A minibinder against a secreted Actinomycetes protein

The target is a secreted protein from Actinomycetes, and the sequence used here may be one domain of it. The site is a face of beta strands bordered by loops, where exposed hydrophobic side chains lie among several arginines and a few aspartates. The binder is a helical miniprotein of 77 residues.

Target sequence: MAEHTYRVMVRGRFTDLDDAGRARLLAEVDRHGVLTNGFSEQGALSYDRALDFFSYRVQFRAEVADDDRAVRDRALGLAARAVEEFGVDFRDLRASATDVDLMKVNRPKRRA

Starting binder: SKPEEYRDKYVPYAARQLEEIKKFLGPDDPDVKELERLVNEFEAIAKNATEEDLERLEELMDEIGKFESILLIKADQ

The predicted pose of the binder on its target:
Amino acid sequence: MAEHTYRVMVRGRFTDLDDAGRARLLAEVDRHGVLTNGFSEQGALSYDRALDFFSYRVQFRAEVADDDRAVRDRALGLAARAVEEFGVDFRDLRASATDVDLMKVNRPKRRA
Amino acid sequence: SKPEEYRDKYVPYAARQLEEIKKFLGPDDPDVKELERLVNEFEAIAKNATEEDLERLEELMDEIGKFESILLIKADQ
């Protein structure tokens, strides 16, 4: 049973934000900058003060399979839960998974 | 999505993400330069977009998003 490290980016958009939802998001916006958090097993939601779009970055170990659907589905669920904690609606979730172990194998060798 | 949403929402978001990536990876990184080219094309098409441009705009949006994902993964290594 082989496991690899996957990094998954989920993108989506906020929809139908009312004033209360906007206020909840803006209250924490400085903690959700794209450079504030990286890929982690805890996951991180990122958005800016425009409140149009968000991204969610998560990293985890998973069994290697013929495709990355299970990996993408897991990240989609985690992202949805993170946004739902703000009590706001969203749509158009899409996930992109990268197998970090295969990425390292295919990289050109770097000099010191 | 309507043409004006690309001009007023998607393009500005892509531009802000590009600027954050530039701060982290530097403006001279070849992959940053390619992302910048894509964002510039996205902006140019969206500026006066009509319904006829929607398919191309969606393609550019998807390509930019995937490329940004890869760059953020590389930066985090």
């Amino acid at each position: 049973m082989a496991e690899h490290t996957y990094r998954v980016m989920v993108r989506g958009r906020f929809t139908d934000l009312d004033d209360a939802g906007r206020a909840r998001l803006l209250a924490e916006v400085d903690r959700h900058g794209v450079l504030t958090n990286g890929f982690s097993e805890q996951g991180a939601l990122s958005y800016d003060r425009a409140l149009d779009f968000f991204s969610y970055r998560v990293q985890f170990r998973a069994e290697v399979a013929d495709d990355d659907r299970a990996v993408r589905d897991r990240a989609l669920g985690l992202a949805a839960r993170a946004v739902e904690e703000f009590g706001v609606d969203f749509r158009d979730l899409r996930a992109s998974a990268t197998d970090v172990d295969l990425m390292k194998v295919n990289r050109p060798k770097r000099r010191a | 999505s309507k043409p004006e949403e690309y001009r007023d929402k998607y393009v500005p978001y892509a531009a802000r993400q590009l600027e954050e990536i530039k701060k982290f990876l530097g403006p001279d990184d070849p992959d940053v330069k390619e992302l910048e080219r894509l964002v510039n094309e996205f902006e140019a098409i969206a500026k006066n977009a009509t319904e006829e441009d929607l398919e191309r705009l969606e393609e550019l949006m998807d390509e930019i998003g995937k490329f940004e994902s890869i760059l953020l993964i590389k930066a985090d290594q």

The starting binder meets the site with helices 1 and 3. Helix 1 runs from target R13 and F53, past D48, to the loop carrying V34 and L35. Helix 3 extends from target R94, across M9, to a patch formed by R7, F39, T98 and M103.

All structures and binding outcomes here are computed predictions, and none has been measured in an experiment. Each mutant carries one swap and is compared with the template, meaning the best design up to that point.

Mutant 1. E20D comes out level with the template in the prediction. Binder E20, on helix 1, lies against target V34 and L35, and the shorter aspartate still reaches both. Nearby, binder K23 gains contact with target L35, and binder F24 with target V34. The length of the acidic side chain seems to matter little, and the template keeps E20.

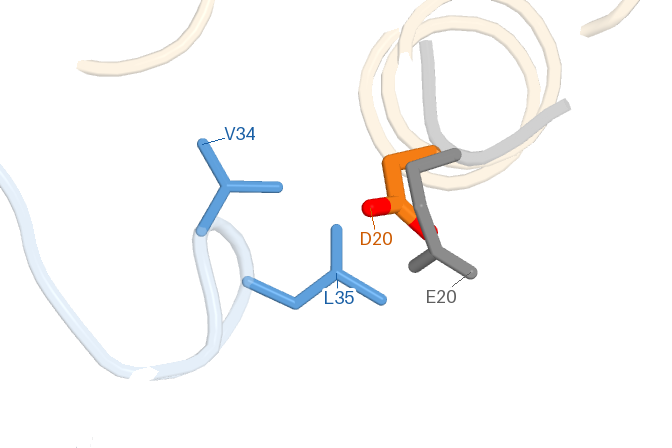
E20D beside target V34 and L35, with the old side chain in gray, the new one in orange and target residues in blue. Here and below, any dashes link polar atoms that lie close in one sampled model; the description keeps to bonds found in a majority of the models.

Mutant 2. F67Q outperforms the template in silico. Neither phenylalanine nor glutamine at this helix 3 position keeps a lasting contact with the target, although binder E58 gains a salt bridge to target R94. The swap may subtly change how the helix sits, but no direct contact explains the result. Q67 is carried forward.

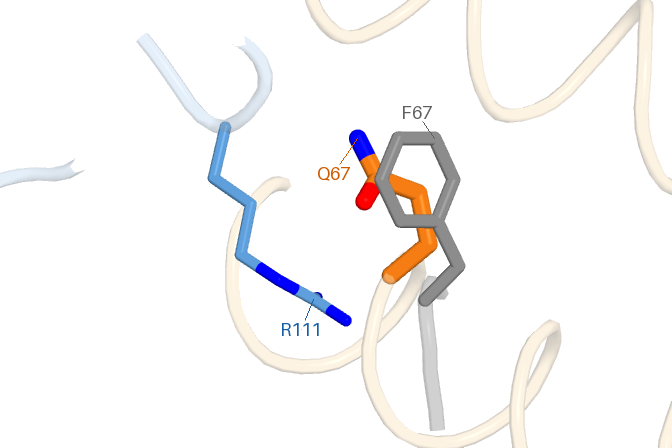
F67Q, shown with target R111.

Mutant 3. E20L is predicted to bind about as well as the template. The glutamate here rests on target V34, whereas leucine only grazes V34 and L35. Target D52 trades its contact with binder K9 for a salt bridge to binder R16. Binder M61 gains a backbone hydrogen bond with target R11, and binder L72 leaves target M9. Extra hydrophobicity at position 20 brings no evident benefit, so E20 stays.

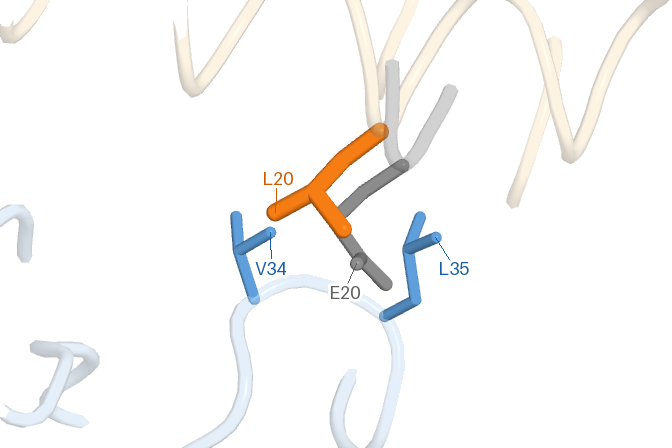
E20L next to target V34 and L35.

Mutant 4. Y13W comes out behind in the prediction. Binder Y13, on helix 1, packs against target F53, and tryptophan keeps that contact while also reaching target F54. The contacts do not explain the decline, though the larger ring may fit less comfortably against the strand. The template retains Y13.

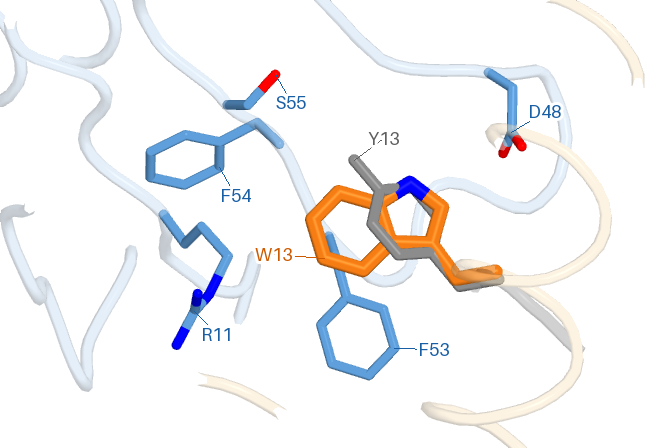
Y13W among target R11, D48, F53, F54 and S55.

Mutant 5. I73Y is predicted to bind more weakly. Near the end of helix 3, binder I73 nestles among target R7, F39, T98 and M103, of which tyrosine keeps only R7. Binder L72 also loses target M9, and binder D76 loses its salt bridge to target R7. The patch appears to suit a compact, branched side chain better than a long aromatic one with a polar tip. I73 stays.

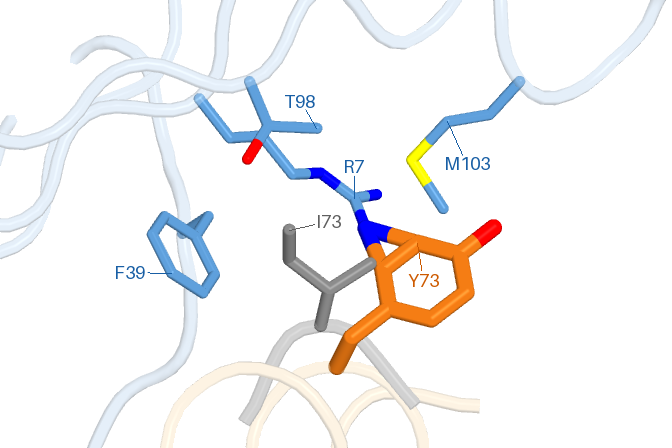
I73Y with target R7, F39, T98 and M103.

Mutant 6. With F24A, the binder comes out ahead in the prediction. Position 24, toward the end of helix 1, touches target L35 whether it holds phenylalanine or alanine. A methyl group is thus enough to make this contact. Removing the ring may let the helix settle more easily against the loop, although the unchanged contacts cannot confirm that. The template becomes F24A/F67Q.

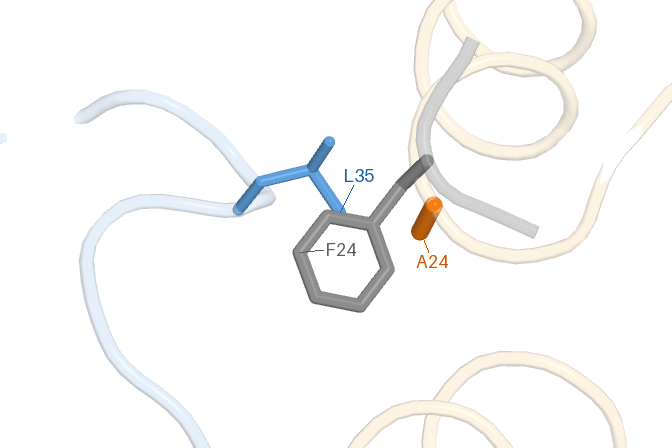
F24A beside target L35.

Mutant 7. R16N underperforms the template in silico. Binder R16, on helix 1, forms a salt bridge with target D48, while asparagine offers that residue only a hydrogen bond. Binder L72 also loses contact with target R57. The loop aspartate probably favors a long, positively charged partner over a short neutral one, and R16 is kept.

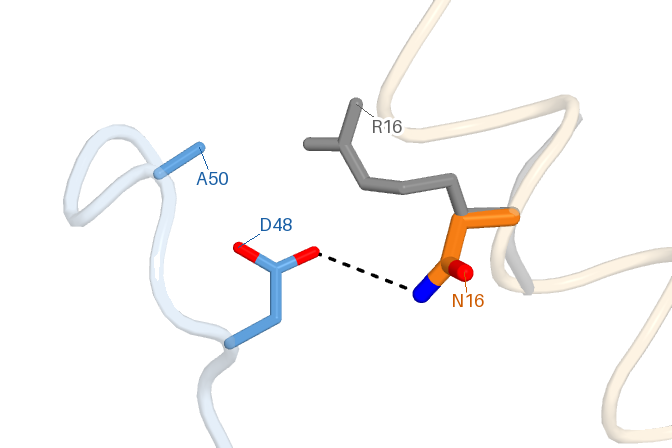
R16N near target D48 and A50.

Mutant 8. L72Q is predicted to bind far worse. Binder L72, on helix 3, sits against target V34 and R57. Glutamine keeps R57 but otherwise meets target L35 and G38 and hydrogen bonds to the backbone of target N37, and the whole binder shifts. Binder Q17 and I21 now touch the target's V34 and L35, while binder E20 and A24 leave that loop and binder S69 leaves target M9. Leucine seems to be a hydrophobic anchor that sets the binder's position, and it is retained.

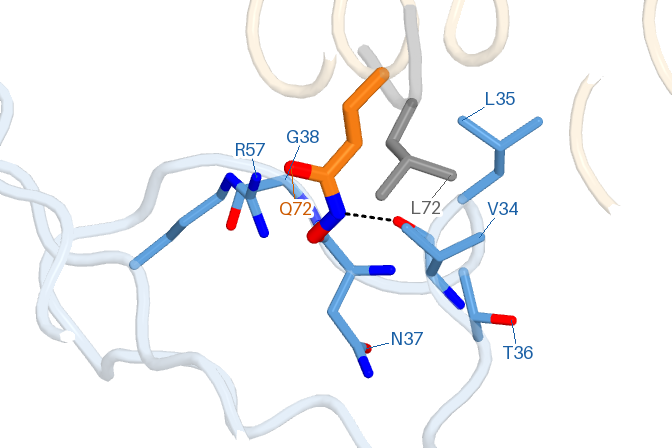
L72Q with the old binder laid onto the new pose, showing target V34, L35, T36, N37, G38 and R57.

Mutant 9. K9D comes out far behind in the prediction. Binder K9, on helix 1, lies against target D52 and F53, close to the like charge of target R13. Aspartate forms a salt bridge with R13 and keeps F53, but loses D52, which pairs with binder R16. Binder Y10 also loses its hydrogen bond to target R13. Relieving an apparent charge conflict does not pay here, perhaps because lysine's charge and reach suit the neighboring D52. K9 stays.

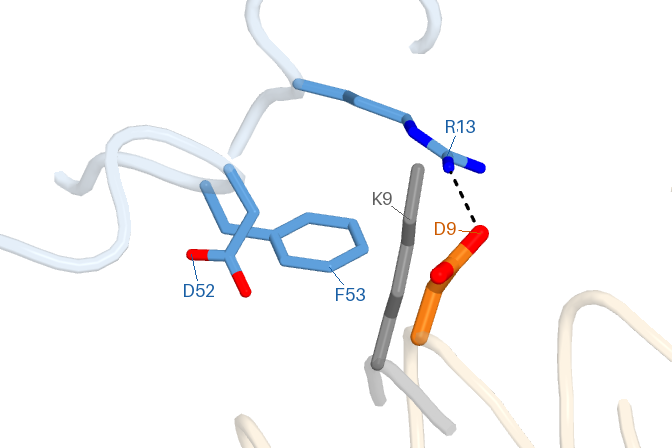
K9D with target R13, D52 and F53.

Mutant 10. I73Y, now on the template containing A24, is predicted to bind much more weakly. Tyrosine keeps target R7 and M103 but exchanges F39 and T98 for V100 and V105. Binder D76 loses its hydrogen bond to the target F39 backbone, and binder S69 and L72 lose target M9 and V34, respectively. New contacts from binder Y13 to target D48 and binder L72 to target F39 do not compensate. On both templates tyrosine misses F39 and T98, which suggests a poor match in shape. I73 is kept.

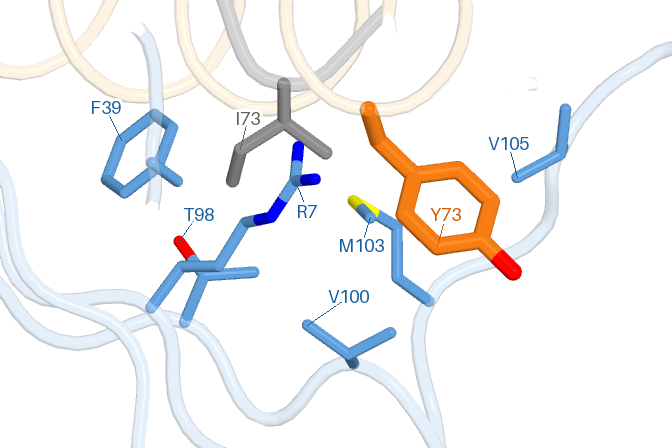
I73Y among target R7, F39, T98, V100, M103 and V105.

Mutant 11. K66M underperforms in silico. Binder K66, on helix 3, only brushes target R11 and S96, whereas methionine rests on target P108. Target R11 gains hydrogen bonds with binder G65 and S69 and a salt bridge with binder E68, while binder L72 loses target R57. These changes give no clear explanation, and they show that added contacts need not improve a prediction. The template keeps K66.

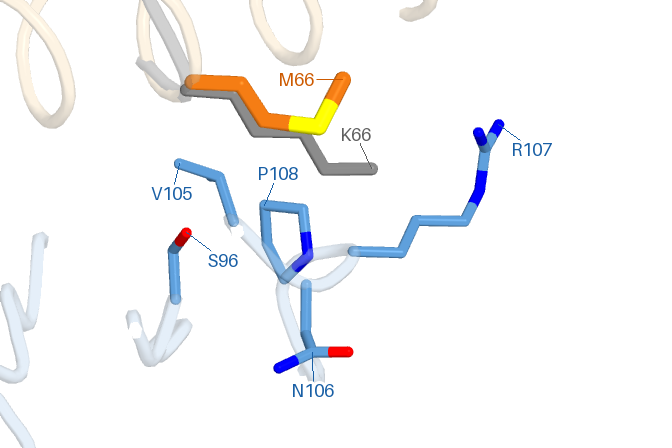
K66M with target S96, V105, N106, R107 and P108.

Mutant 12. E20K is predicted to bind worse than the template. Lysine keeps glutamate's contact with target V34, gives up L35 and forms a salt bridge with target D48. Target D52 switches from binder K9 to binder R16, and binder L72 loses target R57. Since aspartate and leucine are tolerated here on earlier templates, the added positive charge is a likelier cause than the missing acid. It may compete with binder R16 for target D48. E20 remains.

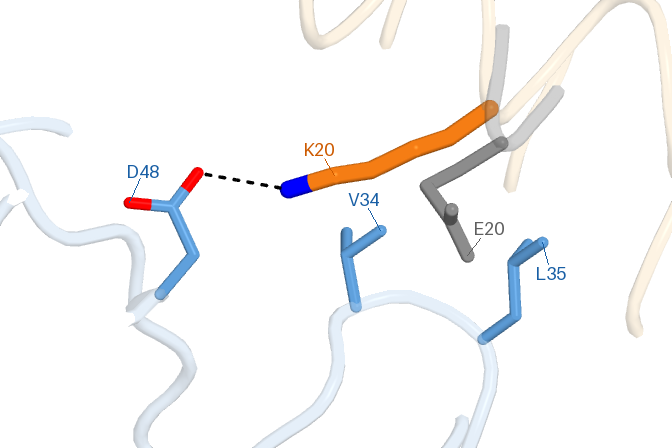
E20K near target V34, L35 and D48.

Mutant 13. K9I underperforms the template by a wide margin in silico. Isoleucine keeps target F53 and removes the like charge beside target R13, but, as with K9D, target D52 loses position 9 and pairs with binder R16. Both results suggest a preference for lysine's long chain and positive tip. The D52 switch cannot be the whole explanation, because E20L causes it without penalty. K9 is retained.

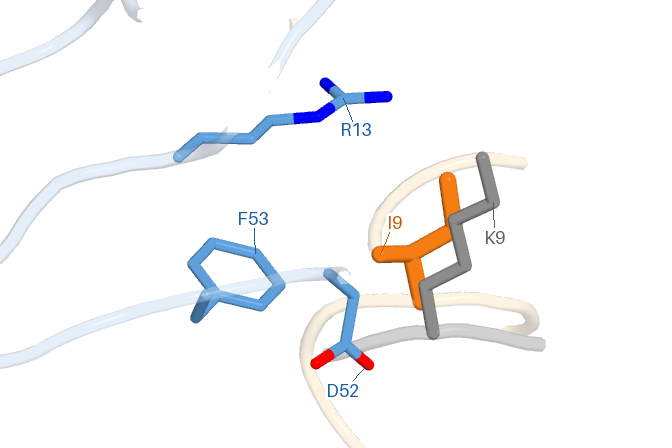
K9I beside target R13, D52 and F53.

Mutant 14. With K23E, the binder is predicted to bind far more weakly. Binder K23, on helix 1, only skims target L35, and glutamate has no persistent target contact. On helix 3, binder S69 loses target M9 and binder L72 loses target R57. The local contacts do not account for so large an effect, though the charge reversal might disturb how the helices sit. K23 stays.

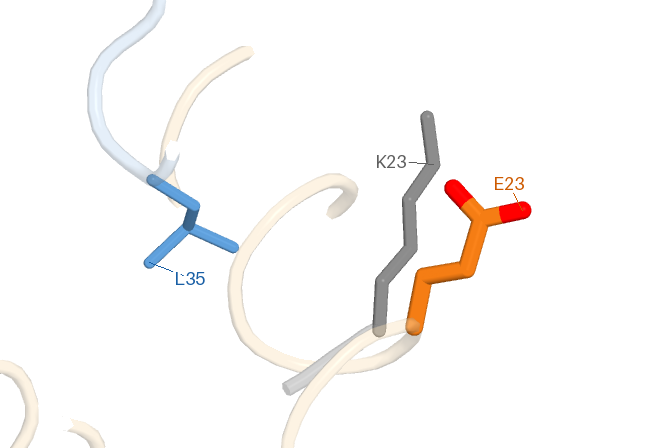
K23E, shown with target L35.

Mutant 15. M61W is predicted to bind more tightly. Binder M61, on helix 3, makes only glancing contact with target R11 and R94. Tryptophan lies against target R11 and F53, and the residue makes a backbone hydrogen bond with R11. A broad indole ring is a good partner for both arginine and phenylalanine, and it probably covers strand surface that methionine leaves open. The template becomes F24A/M61W/F67Q.

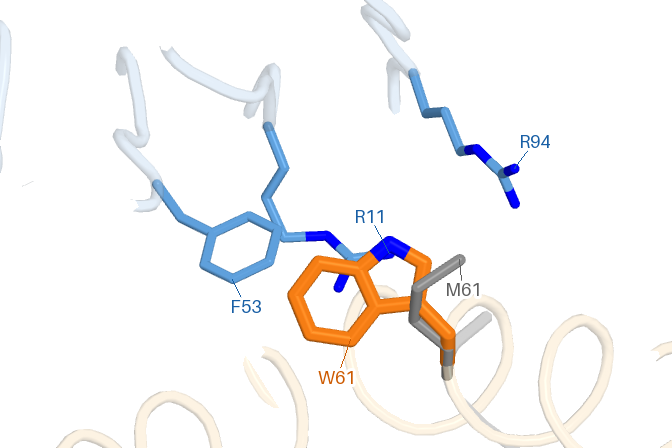
M61W with target R11, F53 and R94.

Mutant 16. W61Q comes out behind the template in the prediction. Glutamine preserves the backbone hydrogen bond with target R11 but loses the packing against R11 and F53, while binder L72 gains target M9. Because the hydrogen bond survives, the comparison suggests that the ring's packing matters in its own right. W61 is kept.

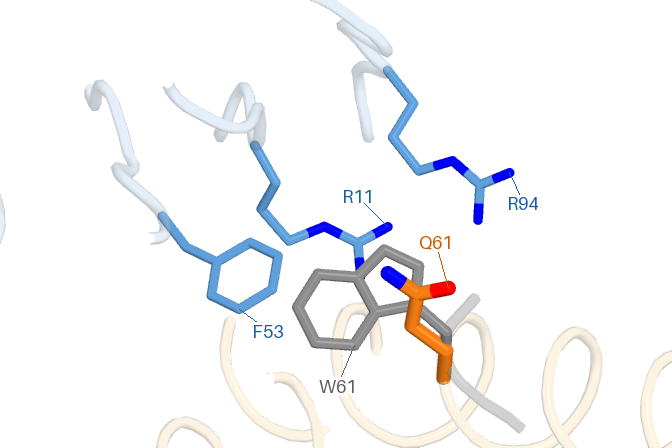
W61Q near target R11, F53 and R94.

Mutant 17. Y10F performs on a par with the template in silico. Binder Y10, on helix 1, rests against target R13 and F53 and hydrogen bonds to R13. Phenylalanine keeps the packing and loses the hydrogen bond, so the hydroxyl appears dispensable while the ring remains. With no predicted gain, the template keeps Y10.

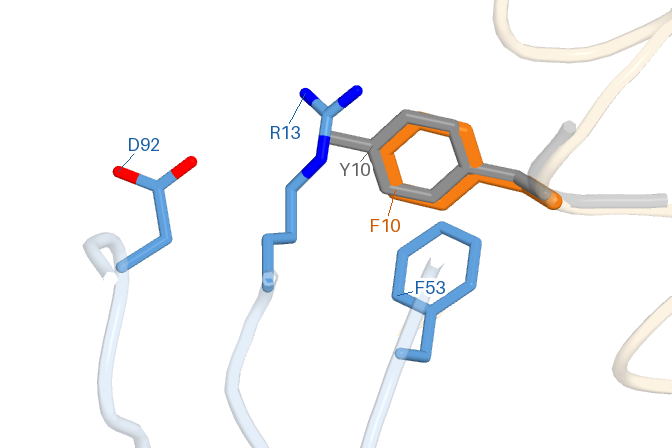
Y10F among target R13, F53 and D92.

Mutant 18. E5F leaves predicted binding about unchanged. Binder E5, early in helix 1, forms a salt bridge with target R13, which phenylalanine hardly reaches. Target R13 also loses its hydrogen bonds with binder S1 and Y10 and is no longer close to binder K9. Either these polar contacts contribute little, or reduced repulsion offsets their loss. E5 stays.

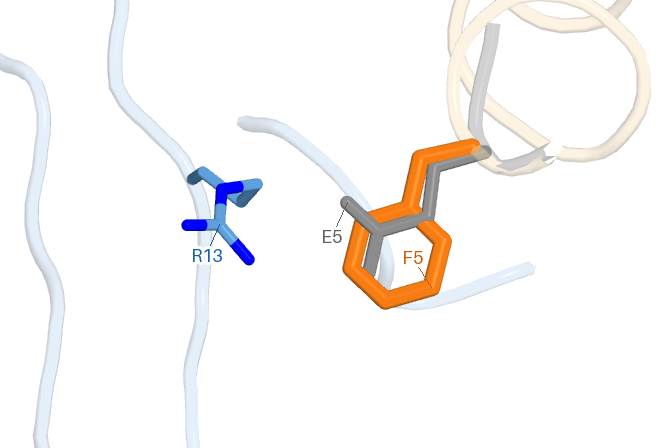
E5F beside target R13.

Mutant 19. W61V is predicted to bind much worse. Valine only grazes target R11 and R94, losing both the backbone hydrogen bond with R11 and the packing against target R11 and F53. Binder L72 again gains target M9. The larger decline than with glutamine fits a need for reach across this gap, and valine's low helix propensity may add to the cost. W61 is retained.

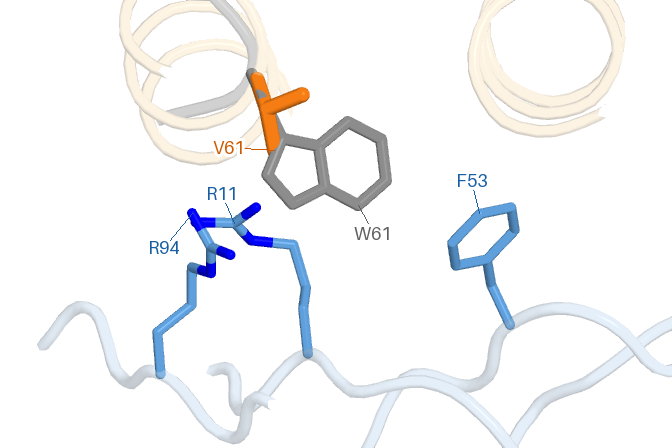
W61V with target R11, F53 and R94.

The best design overall is mutant 15, F24A/M61W/F67Q. It comes out far ahead of the starting binder in the prediction, and its interface is modelled with confidence.

Final binder: SKPEEYRDKYVPYAARQLEEIKKALGPDDPDVKELERLVNEFEAIAKNATEEDLERLEELWDEIGKQESILLIKADQ

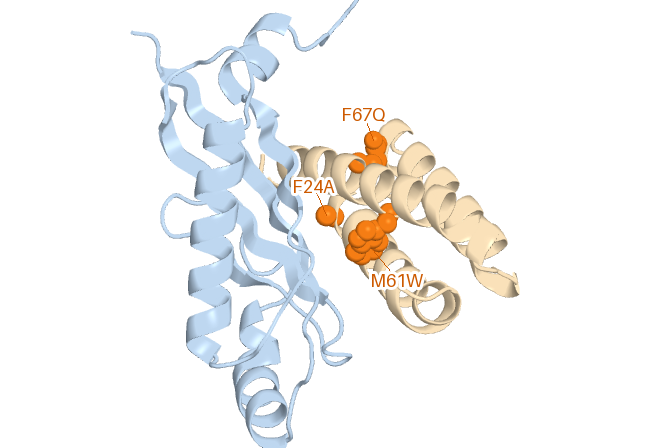
The whole final complex, with the target in pale blue, the binder in pale orange and the side chains that differ from the start as orange spheres.

Against this target, the predictions favor hydrophobic side chains of particular shapes on helix 3. Binder position 61 does best with tryptophan spanning target R11 and F53. Position 72 favors leucine against target V34 and R57, and position 73 favors isoleucine among target R7, F39, T98 and M103. Salt bridges flank these anchors, from binder E58 and D62 to target R94 and from binder D76 to target R7, although no swap tests them directly. Glutamine is preferred to phenylalanine at binder position 67, apparently for indirect reasons.

On helix 1, the predictions favor keeping the positive residues: K9 beside target D52 and F53, R16 paired with target D48, and K23 despite its slight contact. Tyrosine is preferred to tryptophan at binder position 13, and alanine to phenylalanine at 24. There is more latitude at positions 5 and 10, which accept phenylalanine, and at 20, which accepts aspartate or leucine.

The binder changes that the predictions most strongly disfavor are aspartate or isoleucine at 9, glutamate at 23, valine at 61, glutamine at 72 and tyrosine at 73. Asparagine at 16, lysine at 20, glutamine at 61 and methionine at 66 also come out behind. Several of these add a salt bridge or hydrogen bond, so the predictions favor preserving the existing packing over trading it for a new polar contact.